User: What is the target?

Advisor: It is a bacterial protein annotated as containing a putative ATP-dependent zinc protease domain.

User: And the site? I have an 81-residue minibinder and these sequences.

Target: MTTDFRSFLKRKLKVRTLNNKLLVGWQEWCALSQHGLPALKAKIDTGAKTSALHAHHIEPFKRLHQDYVRFIVHPLQNTTDHPKICTAEVIDQRYVMSSNGHREWRYVIQTPLTLGADTWNIELTLSNRDPLTFRLLLGREALNGRVLINPKAKLCQGRLLQSALQTLYPTH

Starting binder: QLFQYAMSRNFLPAVEEAFDDSTWALMNQMFEAKKAGDEAKEKEARAQLEAKFKGSDKELVFKGALFVYDMNAEDIKAENQ

The two are predicted to dock like this:
Amino acid sequence: MTTDFRSFLKRKLKVRTLNNKLLVGWQEWCALSQHGLPALKAKIDTGAKTSALHAHHIEPFKRLHQDYVRFIVHPLQNTTDHPKICTAEVIDQRYVMSSNGHREWRYVIQTPLTLGADTWNIELTLSNRDPLTFRLLLGREALNGRVLINPKAKLCQGRLLQSALQTLYPTH
Amino acid sequence: QLFQYAMSRNFLPAVEEAFDDSTWALMNQMFEAKKAGDEAKEKEARAQLEAKFKGSDKELVFKGALFVYDMNAEDIKAENQ
């Protein structure tokens, strides 16, 4: 069946919700737009309280008597081709228990998260441990009151094909 | 950030308000040319749209729609199947 562009656009922008909450699977595409990360695949991680972002070269600094952190994110899985240098205000520092049982001292930032059609502020710890698959883990604090989880599903809020990823992260 | 804007709940209503019938026709001409693999017609329609919106108060809405179009290039080609 042939469709026009107007109908195509509506299909691509449809929000998927149930009872005013986003329906999510165990992984979803998100955006951290303040950090120039228009597409980042997140694991939906109900086992974690606070969300985590995998980052490299995490370096604190001060500007105008405020604490900041500079860090590098590799937004695409299985590659380091699109490094993004990010800066954020440090809102907290805390020990976090890693999956191997070691406590780690992490900087915490606050930033808007976009998932589906919704955007809200979340807290992120910055982790320099190599998370084998996902750069972003969304914990219970980020998810509370926002989502319904289907643990066998994935990408309920939308798929991003390779061509879409190339538009968001052009190769140069 | 166009991705965040294009995914917002307000974007589709903004497109519906901003695009007149001639704009929808040009968008559809570009869309149909992409489906047909007609790069020349696609480029011509795109240029007319860009000229129409350059400097207008609707330019951001147009760029958002164009972003969704570009992001879904492979799906558009598949509409011909």

Advisor: The site centers on the target's N-terminal helix, where hydrophobic Phe5, Phe8, Leu9 and Leu13 lie among basic residues, and extends to nearby loops and a C-terminal helix. All structures and binding outcomes here are predicted, not measured.

User: What do the binder substitutions Q4D and V15I do?

Advisor: Predicted binding is about unchanged. Asp4 loses glutamine's hydrogen bond to target Ser33, while the larger Ile15 reaches target Leu9. The starting binder remains the best design so far.

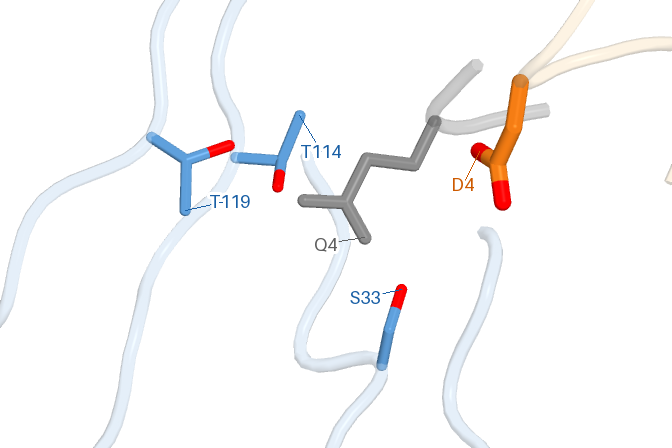
Q4D near target Ser33, Thr114 and Thr119, with the old side chain gray, the new one orange and target residues blue. These views use one predicted model apiece and draw its polar contacts as dashes; some don't hold up in repeat predictions, and the text doesn't count them.

User: And N28D with L60R?

Advisor: The design comes out level in the prediction and is set aside. Asp28 keeps asparagine's hydrogen bond to the target's Phe5 backbone but brings a like charge near target Asp4. Position 60 makes no lasting contact either way.

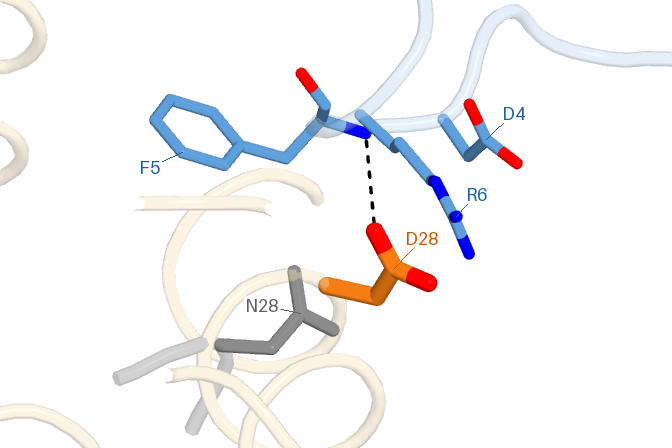
N28D beside target Asp4, Phe5 and Arg6.

User: What about F67A and M71W?

Advisor: They are computed to be roughly neutral, though the pose is uncertain, and neither stays. Binder Phe67 and Met71 originally rest against the target's C-terminal helix; their replacements cannot be placed reliably.

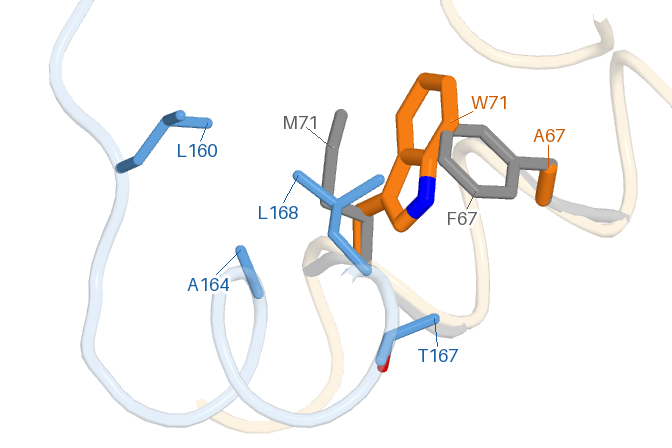
F67A and M71W overlaid on the earlier pose, near target Leu160, Ala164, Thr167 and Leu168.

User: N28A with Y69L?

Advisor: This is a poorer predicted binder, with no dependable pose, so it is dropped. Alanine cannot make Asn28's side-chain hydrogen bond to the target's Phe5 backbone, and leucine lacks the ring Tyr69 sets against that same residue. Either loss could matter.

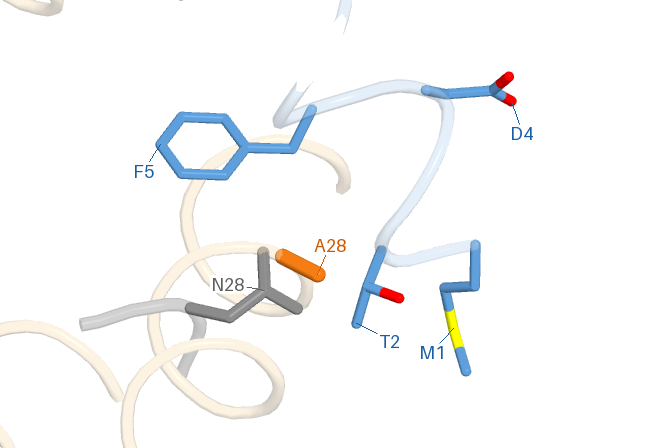
N28A near target Asp4 and Phe5.

User: How do Q4M and A6I fare?

Advisor: The modelled interface holds steady, and neither is kept. Met4 touches target Ser33 without the hydrogen bond, again suggesting that bond is dispensable. Ile6, like alanine, only grazes target Leu13.

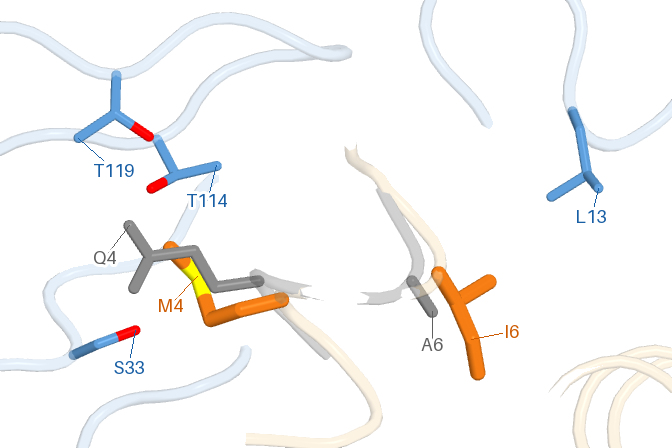
Q4M and A6I with target Leu13 and Ser33.

User: R9K and E79M?

Advisor: Predicted binding hardly moves, so both are left behind. Lys9 loses arginine's salt bridge to target Asp118. Met79 still meets target Phe8 but gives up glutamate's bridge to target Arg11. Neither charge pair appears essential.

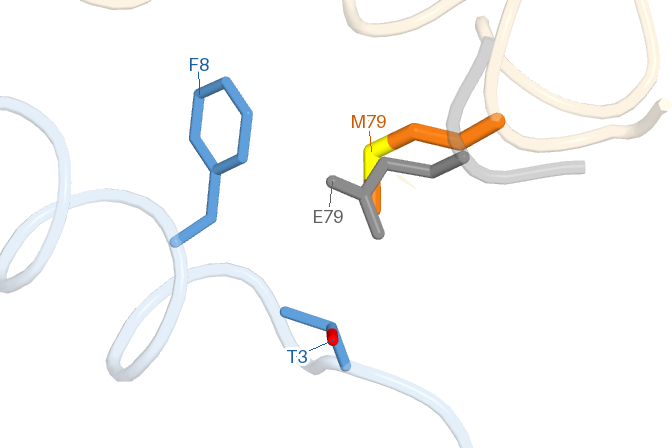
E79M near target Thr3 and Phe8, with the old binder overlaid on the new pose.

User: What happens with M7L and E32N?

Advisor: The prediction is a tie, and the starting binder stands. Before and after, position 7 only brushes target Gly116 and Ala117, and position 32 target Thr3, so little is exchanged.

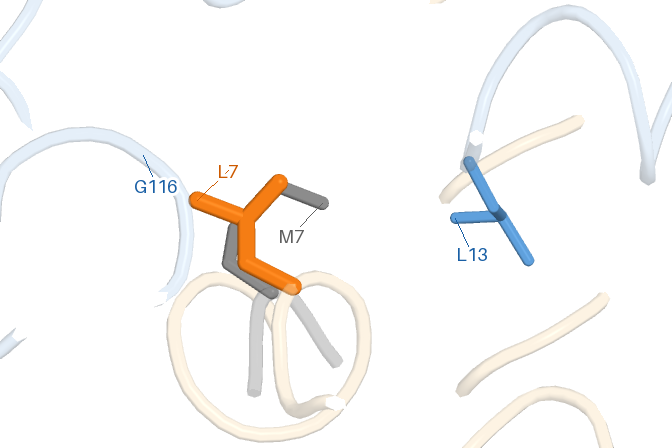
M7L near target Leu13 and Gly116.

User: And E16I with F31Y?

Advisor: They are computed to make little difference and are not retained. Ile16 forfeits glutamate's salt bridges to target Arg6 and Lys10, scarcely reaching Arg6. Tyr31 covers target Asp4, Phe5 and Phe8 as phenylalanine does.

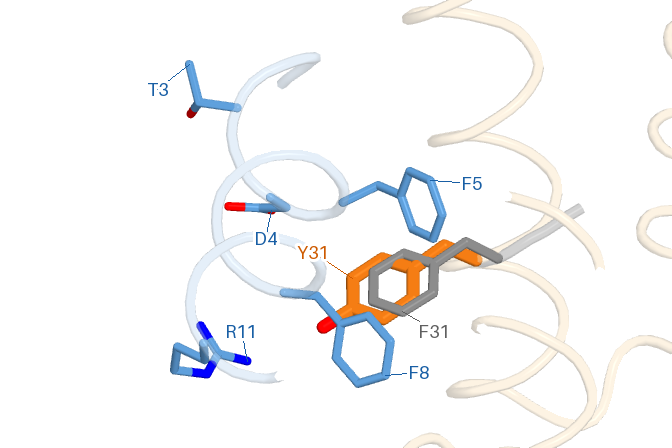
F31Y beside target Asp4, Phe5 and Phe8.

User: A6T with E16M?

Advisor: The modelled interface improves greatly, making this the best design so far. Thr6 gains a backbone hydrogen bond with target Arg16. Met16 replaces the salt bridges by lying along target Arg6 and Lys10, whose hydrocarbon stems may suit flexible methionine better than branched isoleucine. Binder Phe3 also gains target Trp29 and Gly158. Neither substitution can take sole credit.

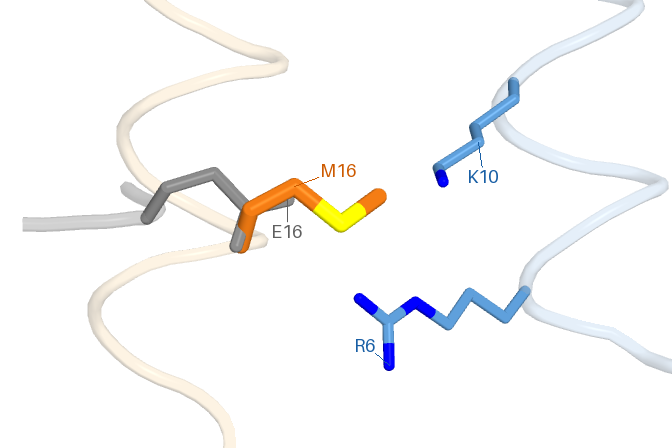
E16M beside target Arg6 and Lys10.

User: On that design, what do M7N and K35S do?

Advisor: They are predicted to improve binding greatly, and both carry forward. Asn7 keeps methionine's contact with target Gly116 and adds a hydrogen bond to target Arg16, a natural donor for its amide oxygen. Ser35 loses lysine's bond to the target's Thr3 backbone. Asn7 is the likelier contributor, though it is not tested alone.

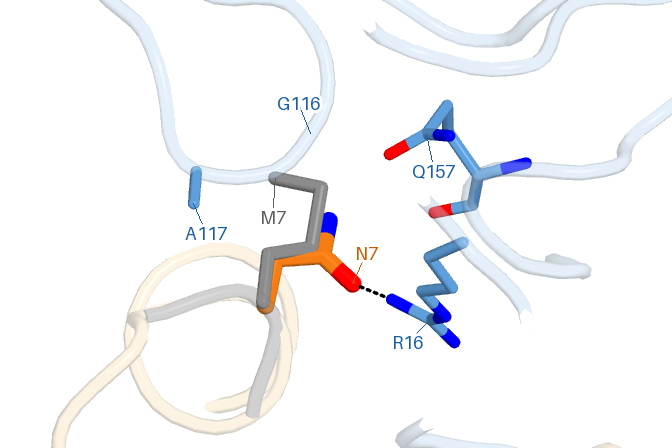
M7N among target Arg16, Gly116, Ala117 and Gln157.

User: F11M and L12Q?

Advisor: The design comes out far behind in the prediction and is discarded. Binder Phe11 and Leu12 both cover target Leu13, and Leu12 also meets Leu9, Lys10 and Lys14. Met11 merely skims target Asn20, and polar Gln12 target Lys10, as the pose shifts. Losing this hydrophobic cover plausibly explains the drop.

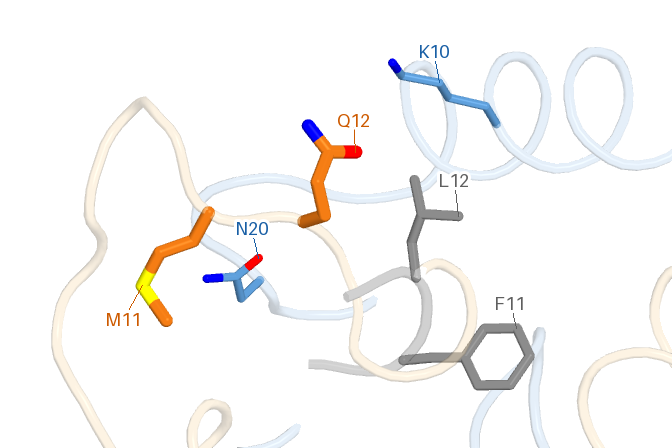
F11M and L12Q near target Lys10 and Asn20, with the old binder overlaid on the new pose.

User: What about N72D and I76R?

Advisor: The modelled interface deteriorates sharply, so neither stays. Asp72 keeps asparagine's contacts with target Phe8 and Lys12 and adds a salt bridge to the latter. Arg76, however, loses isoleucine's contact with target Phe8, and its positive charge may suit this basic surface poorly.

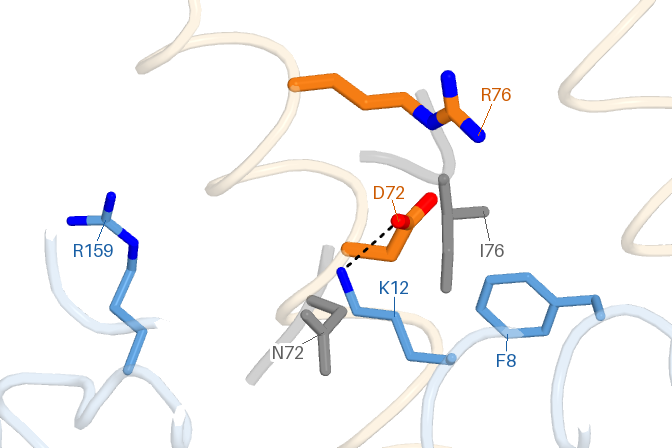
N72D and I76R near target Phe8, Lys12 and Arg159.

User: T6D with N80A?

Advisor: These are computed to be strongly unfavorable and are dropped. In the best design so far, Thr6 only lightly touches target Leu13 and Arg16, and Asn80 target Met1. Both replacements lose contact, the pose shifts, and binder Phe3 leaves target Trp29 and Gly158. The small direct losses do not explain so large an effect.

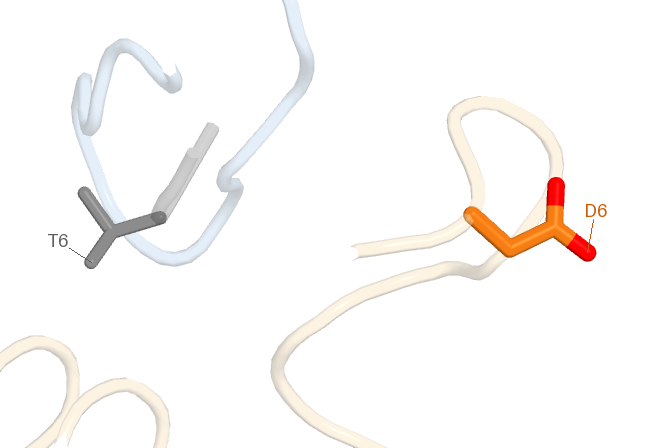
T6D with the old binder overlaid on the new pose and no target residue close enough to draw.

User: And N7E with M71V?

Advisor: This is a far poorer predicted binder, without a trustworthy pose, and is not kept. Glutamate might disturb Asn7's fit against target Arg16 and Gly116. Short valine probably cannot span target Arg159, Leu160, Leu161 and Ala164 as Met71 does.

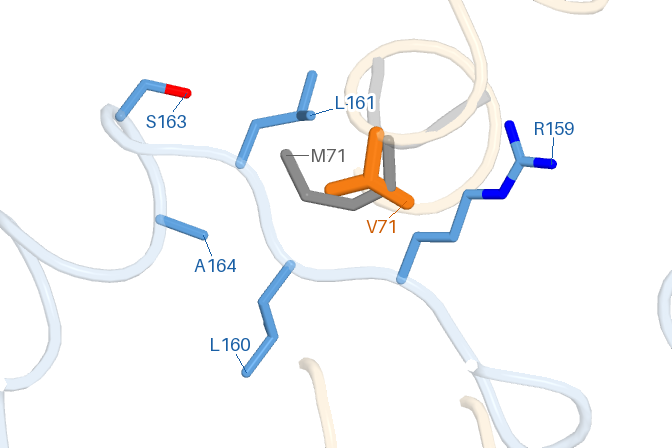
M71V overlaid on the earlier pose, near target Arg159, Leu160, Leu161 and Ala164.

User: How do L12I and M16E fare?

Advisor: They are predicted to impair binding severely, so Leu12 and Met16 remain. Ile12 keeps target Lys10 and Leu13 but loses Leu9 and Lys14. Glu16 restores the salt bridges to target Arg6 and Lys10. The result fits a preference for methionine there, though isoleucine's branching could also be responsible.

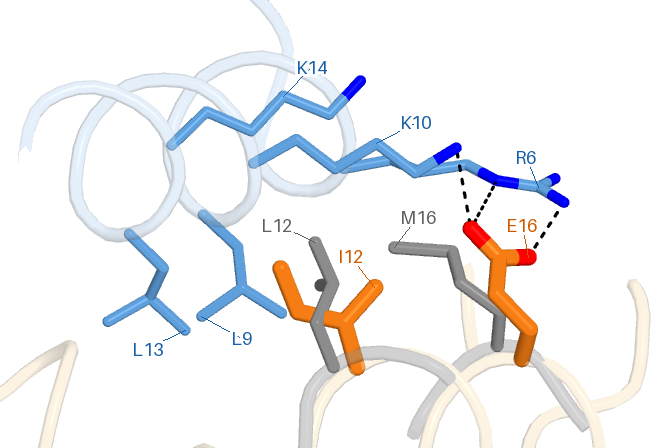
L12I and M16E along target Arg6, Leu9, Lys10, Leu13 and Lys14.

User: L12F with F31P?

Advisor: The design comes out ahead in the prediction, and both are kept. Phe12 meets target Lys10, Leu13 and Lys14, while binder Met16 takes over target Leu9. Pro31 retains target Thr3 and Phe5 but loses Asp4 and Phe8. Binder Asn7 gains a hydrogen bond to the target's Gln157 backbone. Phe12's broad ring may help, but its effect cannot be separated from proline's.

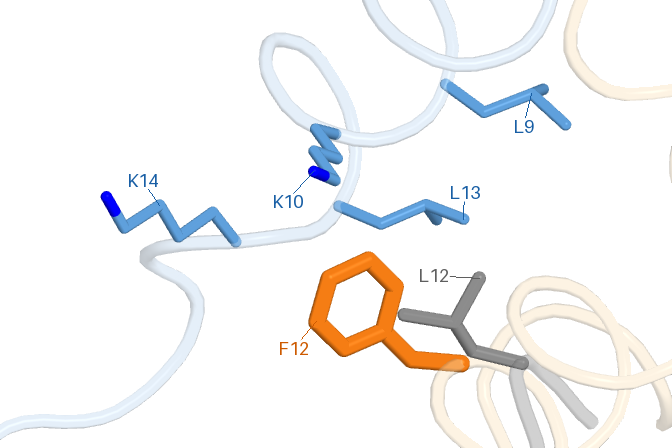
L12F beside target Leu9, Lys10, Leu13 and Lys14.

User: Which design is best overall?

Advisor: That one, carrying A6T, M7N, L12F, E16M, F31P and K35S. It is a far better predicted binder than the start, with a confidently modelled interface.

Final binder: QLFQYTNSRNFFPAVMEAFDDSTWALMNQMPEAKSAGDEAKEKEARAQLEAKFKGSDKELVFKGALFVYDMNAEDIKAENQ

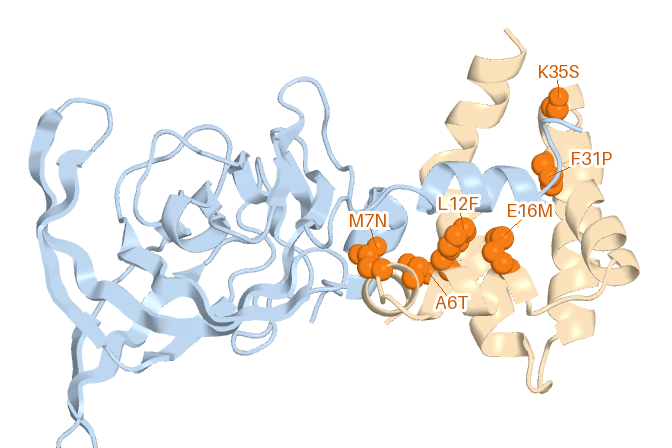
The final complex, with the target pale blue, the binder pale orange and side chains that differ from the start as orange spheres.

User: What does this target want from a binder?

Advisor: The predictions favor hydrophobic cover along its N-terminal helix: binder Phe11 and Phe12 over Leu13, Met16 along Arg6, Leu9 and Lys10, Trp24 and Tyr69 around Phe5, and Ile76 against Phe8. Binder Phe3 against target Trp29 and long Met71 across target residues 159 to 161 extend that surface.

They also favor a small amide at binder position 7, bonding to target Arg16 and the Gln157 backbone, alongside Thr6, and a hydrogen-bond acceptor at position 28 for the target's Phe5 backbone.

They argue against polar replacements at binder positions 12 and 76, isoleucine at 12, valine at 71, and acids at 6, 7, 16 or 72, although each appears only with a second substitution. Despite the target's basic surface, the predictions favor close nonpolar fit and well-placed hydrogen bonds over added salt bridges.